The target is a bacterial BrnT family toxin.

Target sequence: MRYDWDEAKRLSNIEKHGVDFVAAEDFAWDEALVTASRSSDEPRLVALSPIGHRLHVLVFSVETRIVRIISLRKANKREVAFYVSQN

Starting minibinder sequence: SLYEKMKAEGVNPAQTILTLIENFPTPEVEKEIDEVAANAKSMEELQAGLMALVEKMEKKQEEAEAAQ

Predicted complex (target, then binder):
Amino acid sequence: MRYDWDEAKRLSNIEKHGVDFVAAEDFAWDEALVTASRSSDEPRLVALSPIGHRLHVLVFSVETRIVRIISLRKANKREVAFYVSQN
Amino acid sequence: SLYEKMKAEGVNPAQTILTLIENFPTPEVEKEIDEVAANAKSMEELQAGLMALVEKMEKKQEEAEAAQ
């Protein structure tokens, strides 16, 4: 999978969430749950799935053959409970 | 066909999105993915809409080739 991102957003995400976008290389897409999260002005998708042993939330948009990463963080307790409930 | 292969494998919405942008790499498909996702009320609705898009794009590709 090909990823792209704004470098300033990668650095901001590390500062804010402690997660480098490079970790998305290990995102488990085959186990992911997906939703839409914004209006048509700035459409983006949200995927919930493990990186390693920890559930993560990936906010992204799609481009031709590219996943553009907007933010990446560890899931909170409610998101983990939701993921488990979807089996 | 790609549609039938994906249906037989039981792929999820995330896998379907990735397949769409890889196999039909156009701004039209990007926009339609966003529209399907925004309208879906469940993972089942999302997958159904994305698979319909796969079928639509395969049909358009076949029609374009036939017009050659």
């Amino acid at each position: 999978m090909r990823y792209d991102w704004d470098e300033a957003k990668r650095l901001s995400n590390i500062e804010k969430h402690g997660v480098d976008f490079v970790a998305a290389e290990d995102f488990a897409w085959d186990e992911a749950l997906v939703t839409a999260s914004r209006s048509s002005d700035e459409p983006r998708l949200v995927a919930l799935s493990p990186i390693g042993h920890r559930l993560h939330v990936l906010v992204f948009s799609v481009e031709t053959r590219i996943v553009r990463i907007i933010s990446l963080r560890k899931a909170n307790k409610r998101e983990v409970a939701f993921y488990v409930s979807q089996n | 066909s790609l549609y039938e292969k994906m249906k037989a494998e039981g792929v999820n919405p995330a896998q379907t999105i990735l397949t769409l942008i890889e196999n039909f790499p156009t701004p039209e498909v990007e926009k339609e993915i966003d529209e399907v996702a925004a309208n879906a009320k469940s993972m089942e609705e999302l997958q159904a809409g994305l698979m319909a898009l796969v079928e639509k794009m395969e049909k358009k590709q076949e029609e374009a080739e036939a017009a050659q």

Every structure and outcome described here is a computed prediction, and none has been measured.

## Ile21→His

Binder Ile21, in helix 2, rests against target Val62 and Arg65 and shares a backbone hydrogen bond with the latter. What does Ile21→His do?

Result: The mutant ranks far worse than the starting design, which is kept. No reliable binding pose emerges, perhaps because a flat, polar ring fits poorly where a branched hydrocarbon sat.

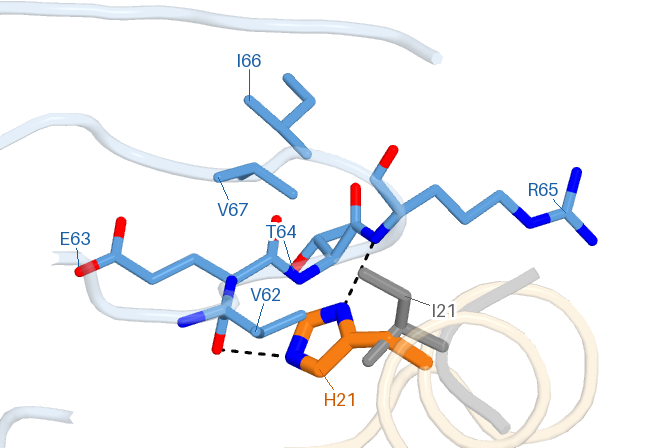
Ile21→His near target Val62 and Arg65, with the old side chain in gray, the new one in orange and target residues in blue. Here and below, any dashes link polar atoms that lie close in one sampled model; the discussion ignores those that don't recur across predictions.

## Leu18→Ser

Also in helix 2, binder Leu18 lies against target Met1 and Trp29. How does Leu18→Ser fare?

Result: It is expected to hurt badly and is dropped. The binder's placement becomes uncertain, and serine is probably too small and polar to cover these hydrophobic neighbours.

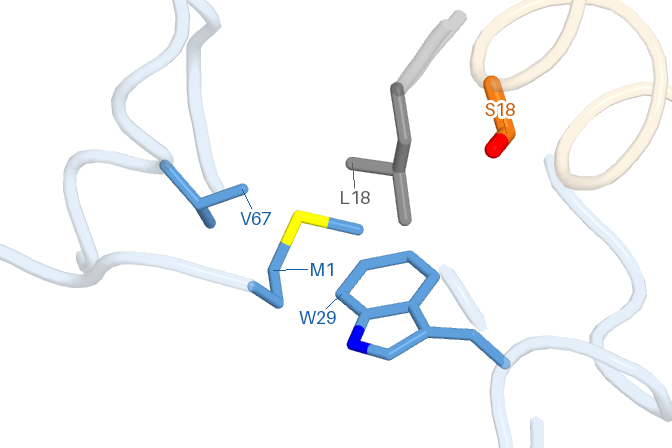
Leu18→Ser beside target Met1, Trp29 and Val67.

## Leu46→Ala

From helix 4, binder Leu46 reaches target Val34, a strand residue. What follows from Leu46→Ala?

Result: This mutant ranks much worse than the start, with no dependable model of the complex. Trimming leucine to a methyl group may leave a gap over Val34 or loosen the binder's own core.

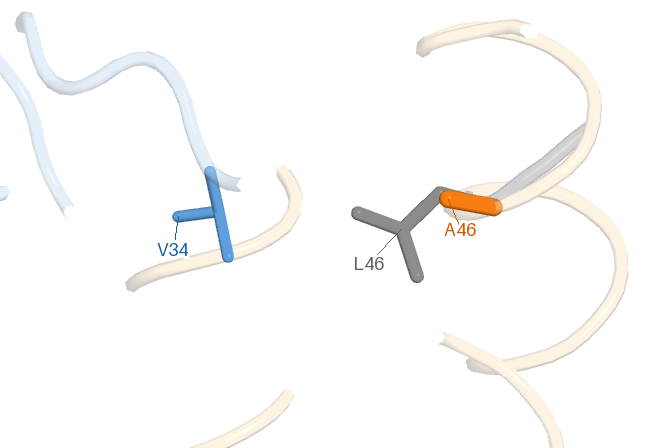
Leu46→Ala laid onto the earlier design's pose, with target Val34.

## Ile21→Leu

Ile21→Leu exchanges one isomer for another where the binder meets target Val62 and Arg65. How do the two compare?

Result: Leucine ranks far worse, so isoleucine stays. The pose is unresolved, but since both residues are hydrophobic and equal in size, the position of the branch seems to matter.

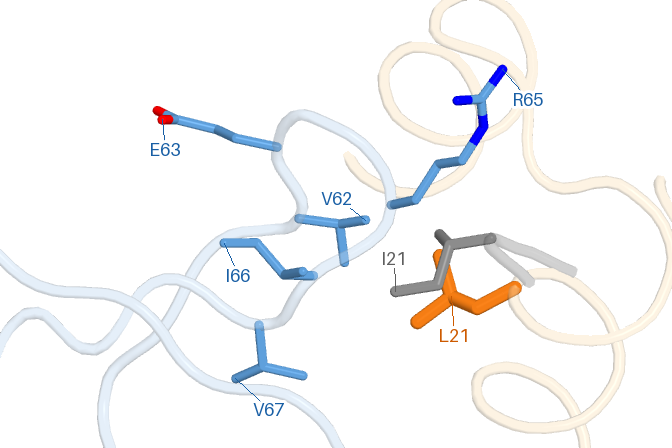
Ile21→Leu near target Val62, Arg65 and Val67.

## Ile17→Val

Binder Ile17, in helix 2, only grazes target Val34, Leu45 and Val62. What happens when Ile17→Val removes a carbon?

Result: The mutation is expected to hurt greatly and is discarded. No trustworthy pose remains, which such light contacts do not readily explain. Isoleucine may help to support the surrounding binder residues.

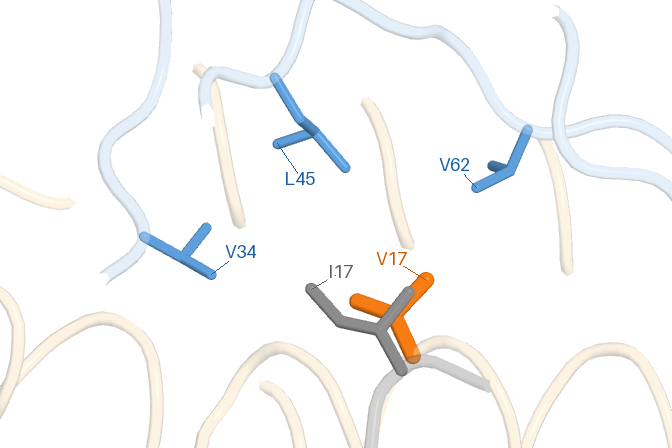
Ile17→Val among target Val34, Leu45 and Val62.

## Ile33→Gly

Binder Ile33 leans on target Val62 from helix 3. Where does Ile33→Gly rank?

Result: It ranks far worse than the start, and the binder cannot be placed with confidence. Glycine has no side chain to offer Val62 and tends to destabilize helices, so either effect could contribute.

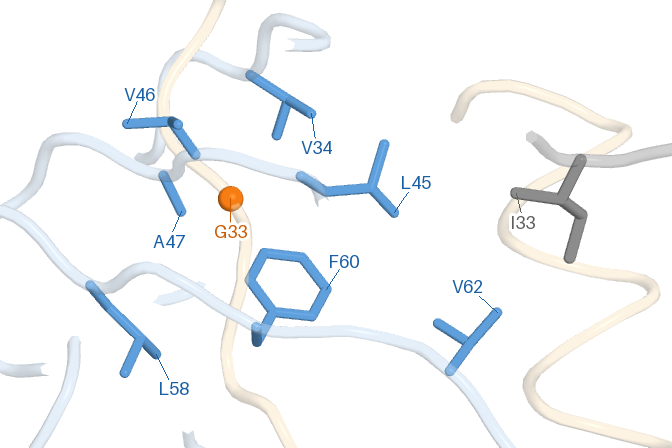
Ile33→Gly laid onto the earlier design's pose, with target Val34, Leu45, Phe60 and Val62.

## Glu30→Trp

In helix 3, binder Glu30 touches target Val62 and Glu63 and hydrogen-bonds to the backbone and side chain of Thr64. What is the effect of Glu30→Trp?

Result: Tryptophan is expected to hurt severely and is not kept. The prediction settles on no clear arrangement, possibly because the bulky, rigid ring lacks room here.

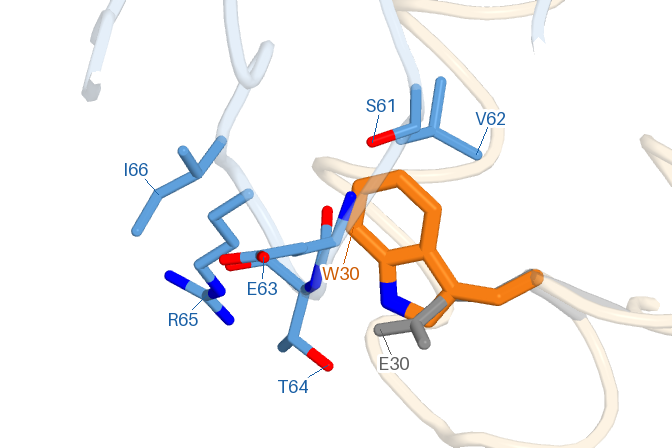
Glu30→Trp laid onto the earlier design's pose, with target Val62, Glu63 and Thr64.

## Leu18→Arg

Leu18→Arg puts a long, positively charged side chain where the binder's leucine meets target Met1 and Trp29. How does the design respond?

Result: It ranks much worse, with an uncertain pose, and leucine is retained. Taken with serine, arginine suggests that this patch prefers a hydrophobic partner to a polar one, short or long.

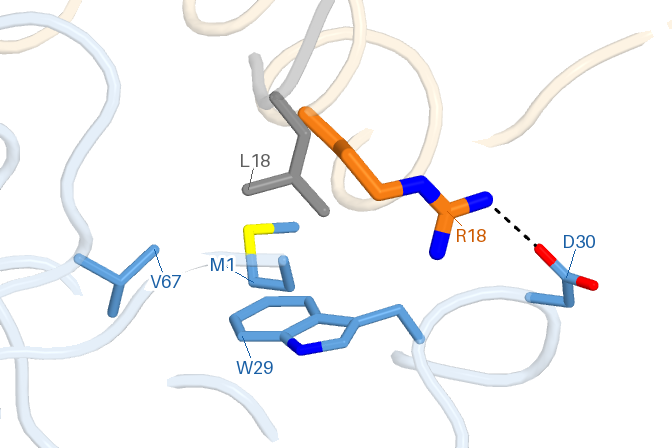
Leu18→Arg beside target Met1, Trp29 and Asp30.

## Ile21→Thr

Threonine branches at the same carbon as binder Ile21, which contacts target Val62 and Arg65. What comes of Ile21→Thr?

Result: The mutant ranks far worse than the start and yields no convincing complex. Early branching alone appears insufficient when the side chain is shorter and carries a hydroxyl.

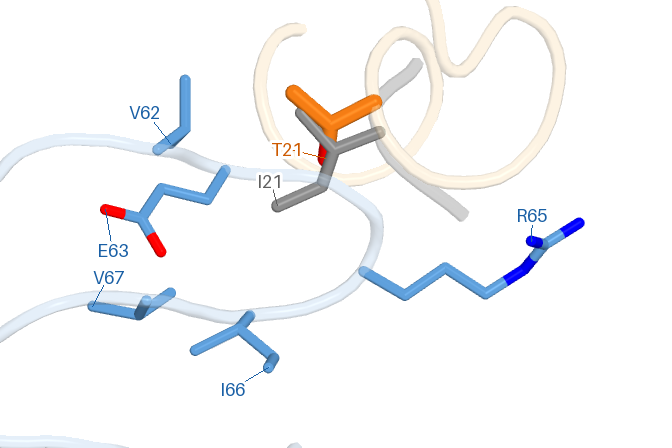
Ile21→Thr near target Val62, Glu63 and Arg65.

## Ile21→Glu

Ile21→Glu brings a negative charge to the binder position that lies against target Val62 and Arg65. Does it help, hurt or change nothing?

Result: It is expected to hurt greatly, and the start remains the best design so far. There is no reliable pose to support a salt bridge with Arg65. All the replacements tried suggest that both isoleucine's shape and its hydrophobicity count.

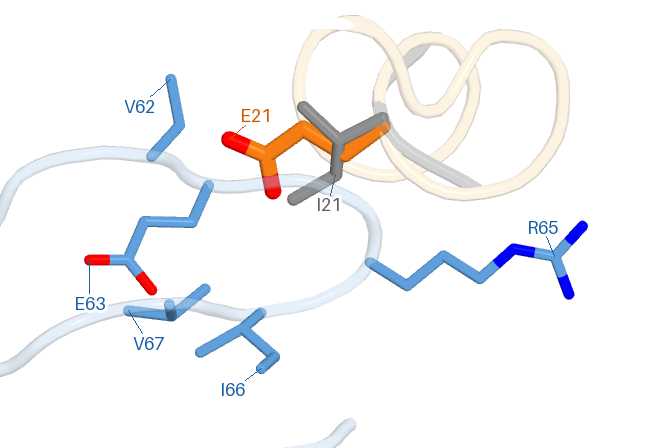
Ile21→Glu laid onto the earlier design's pose, with target Val62 and Arg65.

## Asn12→Ile

Binder Asn12, in the loop before helix 2, hydrogen-bonds to the backbone of target Trp29 and Asp30. What does Asn12→Ile do?

Result: The mutant ranks better and becomes the best design so far. The pose shifts, with Ile12 lying against target Val34 and forming a backbone-to-backbone hydrogen bond with it. Binder Leu2 gains contact with target Val46 and Val57, and binder Tyr3 with target Arg78.

In exchange, binder Gln15 leaves target Asp30, binder Leu18 leaves target Met1, and binder Ile21 loses its backbone bond to target Arg65. Pairing with the strand while covering its valine plausibly anchors the loop, though the benefit may come from the whole rearrangement.

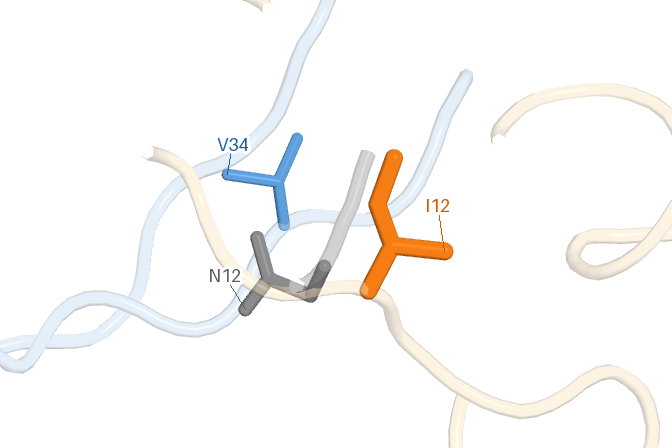
Asn12→Ile at target Val34, with the old binder laid onto the new pose.

## Ile33→Tyr

In the design carrying Ile12, binder Ile33 still sits against target Val62. How does Ile33→Tyr fare?

Result: It ranks far worse, leaves the pose in doubt and is dropped. Since both glycine and tyrosine do poorly, the site probably calls for a medium-sized aliphatic side chain.

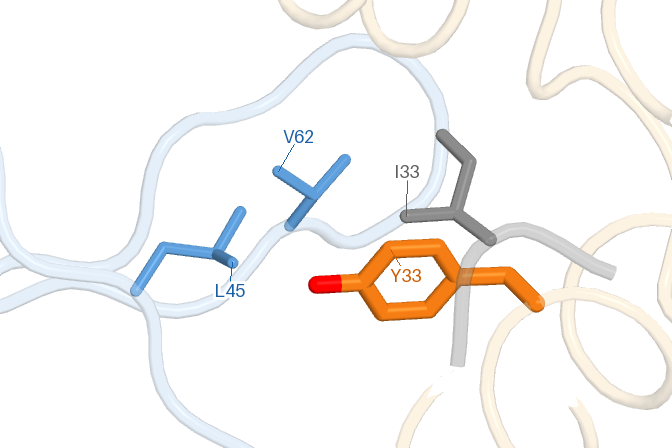
Ile33→Tyr beside target Leu45 and Val62.

## Glu30→Ala

Binder Glu30 contacts target Val62 and Glu63 and hydrogen-bonds to Thr64. What happens with Glu30→Ala?

Result: The mutation is expected to help and joins Ile12 in the best design so far. Ala30 still touches Val62 and Glu63, but the bonds to Thr64 are gone. They may not have repaid the cost of drawing a charged group out of water. Alanine also favors helices and, unlike tryptophan, needs little space.

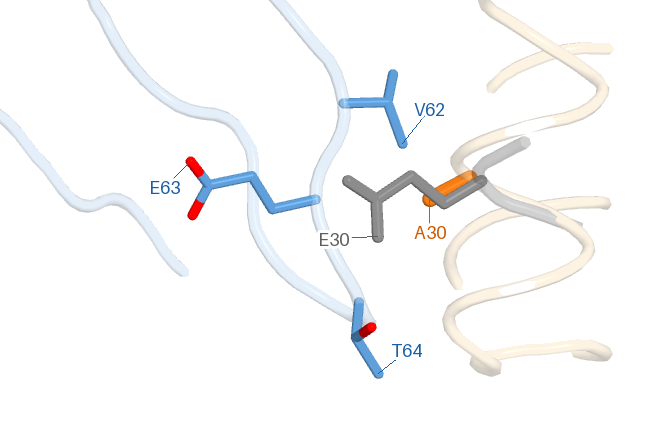
Glu30→Ala beside target Val62, Glu63 and Thr64.

## Lys5→Glu

Binder Lys5, in helix 1, runs along target Thr35 and hydrogen-bonds to the backbone of Ala36. What does the charge reversal Lys5→Glu bring?

Result: The mutant ranks worse, so lysine stays. Glu5 merely brushes target Ala36, Ser37 and Arg38, forming no salt bridge. The backbones of binder Gly10 and Ala40 gain hydrogen bonds to target Thr35 and Arg38, respectively, but these apparently do not compensate. A likely reason is that glutamate cannot donate a hydrogen bond to a backbone carbonyl as lysine can.

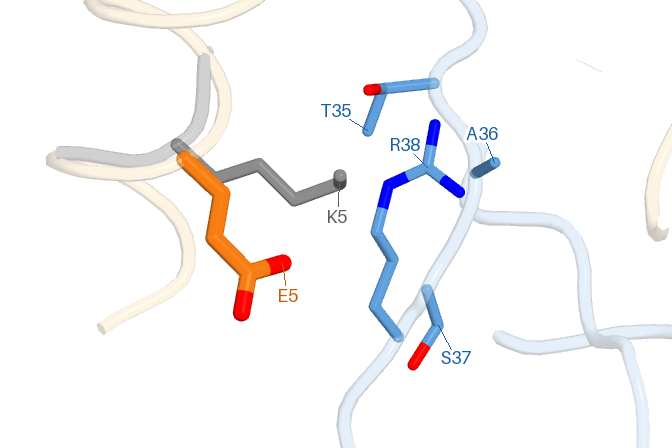
Lys5→Glu near target Thr35, Ala36, Ser37 and Arg38.

## Ala14→Ile

In helix 2, binder Ala14 nestles against target Trp29 and Ala32, sharing a backbone hydrogen bond with Ala32. How does Ala14→Ile compare?

Result: It is expected to hurt and is set aside. Ile14 touches the same residues and adds target Val34, but binder Ile17 loses its own contact with that valine. The larger side chain seems to displace a useful neighbour.

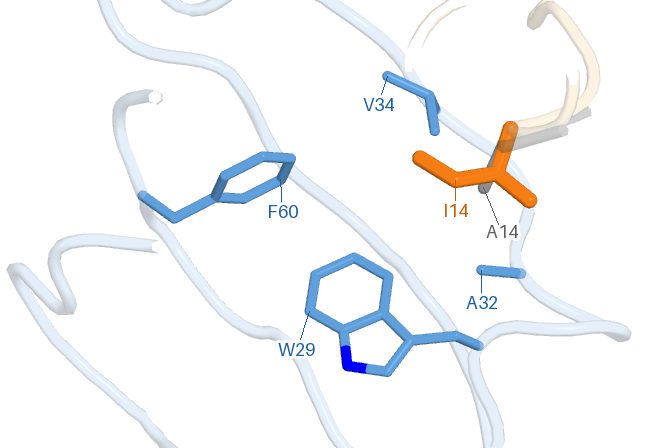
Ala14→Ile among target Trp29, Ala32, Val34 and Phe60.

## Glu22→Asp

Binder Glu22, in helix 2, forms a salt bridge with target Arg65 in the starting design but now only skims Met1 and Arg65. What follows from Glu22→Asp?

Result: The ranking is about the same, and glutamate is kept. Asp22 has no lasting contact with the target, and binder Ala14 no longer rests against target Ala32. Position 22 probably contributes little in this pose.

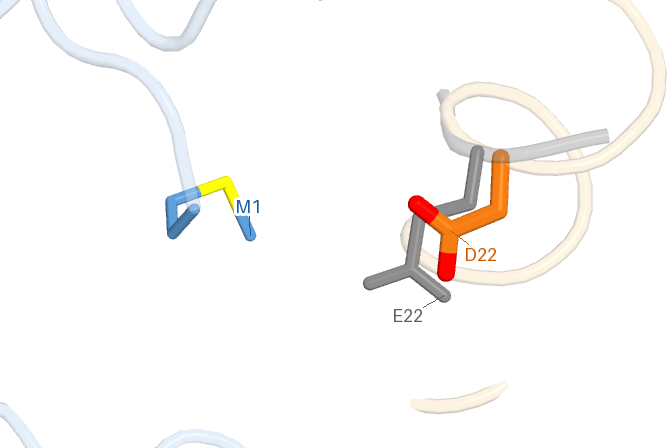
Glu22→Asp with target Met1.

## Met43→Pro

Binder Met43, in helix 4, lies against target Thr35. Where does Met43→Pro rank?

Result: It comes out roughly level with the best design so far and is not adopted. Pro43 makes no consistent target contact, while binder Leu46 picks up Thr35, which may offset the loss.

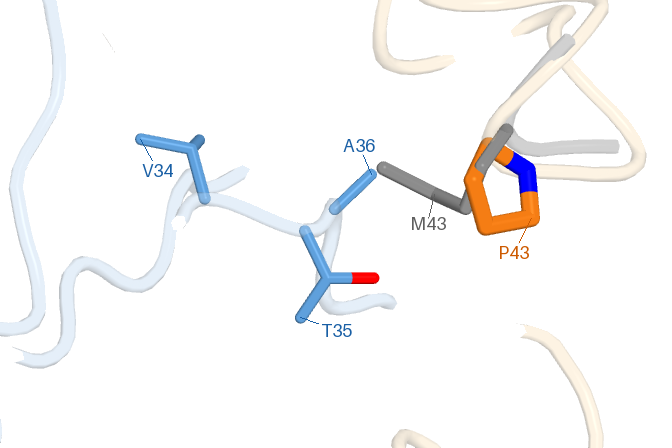
Met43→Pro near target Val34, Thr35 and Ala36.

## Ala37→Val

Binder Ala37, in helix 3, makes faint contact with target Leu45. What is the effect of Ala37→Val?

Result: Valine ranks better and is carried forward with Ile12 and Ala30. It fits against target Pro43 and Leu45, and the backbone of binder Ala40 gains a hydrogen bond to target Arg38, although binder Ala30 loses touch with target Val62. The added methyl groups likely fill a hydrophobic space that alanine leaves open.

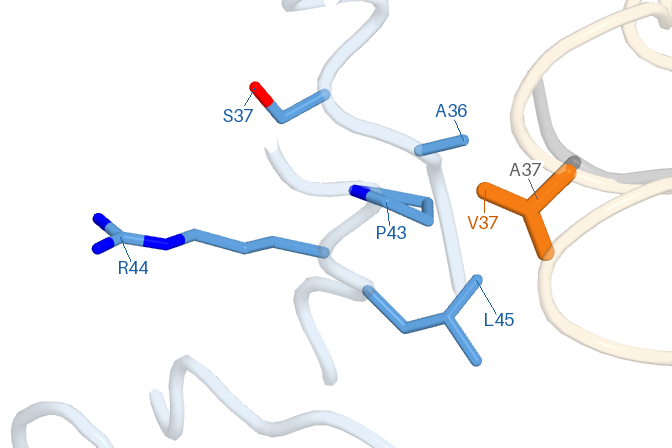
Ala37→Val beside target Pro43 and Leu45.

## Pro27→Thr

Binder Pro27, in helix 3, rests on target Thr64, a loop residue. What does Pro27→Thr do?

Result: It is expected to make little difference, and proline stays. Thr27 hydrogen-bonds to Thr64 through both backbone and side chain. These bonds may simply replace ones to water, leaving little net gain.

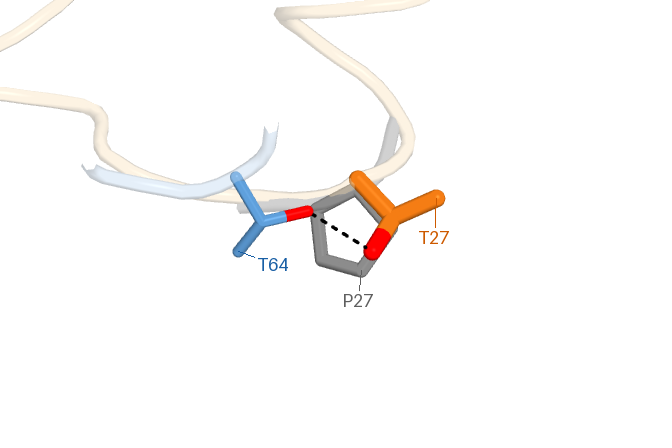
Pro27→Thr beside target Thr64.

## What the target wants

The best design overall carries Asn12→Ile + Glu30→Ala + Ala37→Val. It ranks far better than the start, and its interface is predicted with confidence.

Final sequence: SLYEKMKAEGVIPAQTILTLIENFPTPEVAKEIDEVVANAKSMEELQAGLMALVEKMEKKQEEAEAAQ

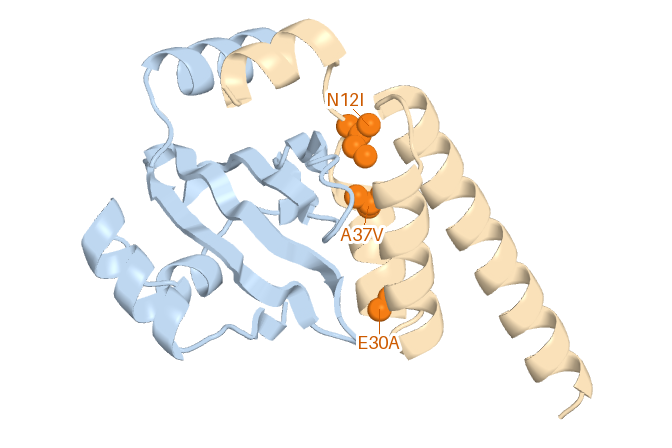
The final complex, with the target in pale blue, the binder in pale orange and the side chains from Asn12→Ile + Glu30→Ala + Ala37→Val as orange spheres.

The predictions favor closely fitted hydrophobic side chains over the target's strands. Binder Ile12 and Ile17 cover target Val34, binder Ile21 and Ile33 meet target Val62, and binder Val37 lies on target Pro43 and Leu45. Leucine is preferred at binder position 18, against target Trp29, and at 46, although positions 17, 18, 21 and 46 are tested only in the starting design. Binder Leu2, Tyr3, Met6 and Val11 extend the modelled interface toward target Val46, Leu48 and Phe82, but their importance is untested.

The favored hydrogen bonds mostly involve backbone, linking binder Lys5, Ile12 and Ala14 to target Ala36, Val34 and Ala32, respectively. Small alanines suit binder positions 14 and 30, while 22, 27 and 43 tolerate the mutations tried.

The predictions argue against polar residues at binder positions 18 and 21, bulky ones at 14, 30 and 33, glutamate at 5, and shortening 17, 33 or 46. Shape appears to matter as much as hydrophobicity, since at position 21 even leucine is predicted to be a poor substitute for isoleucine.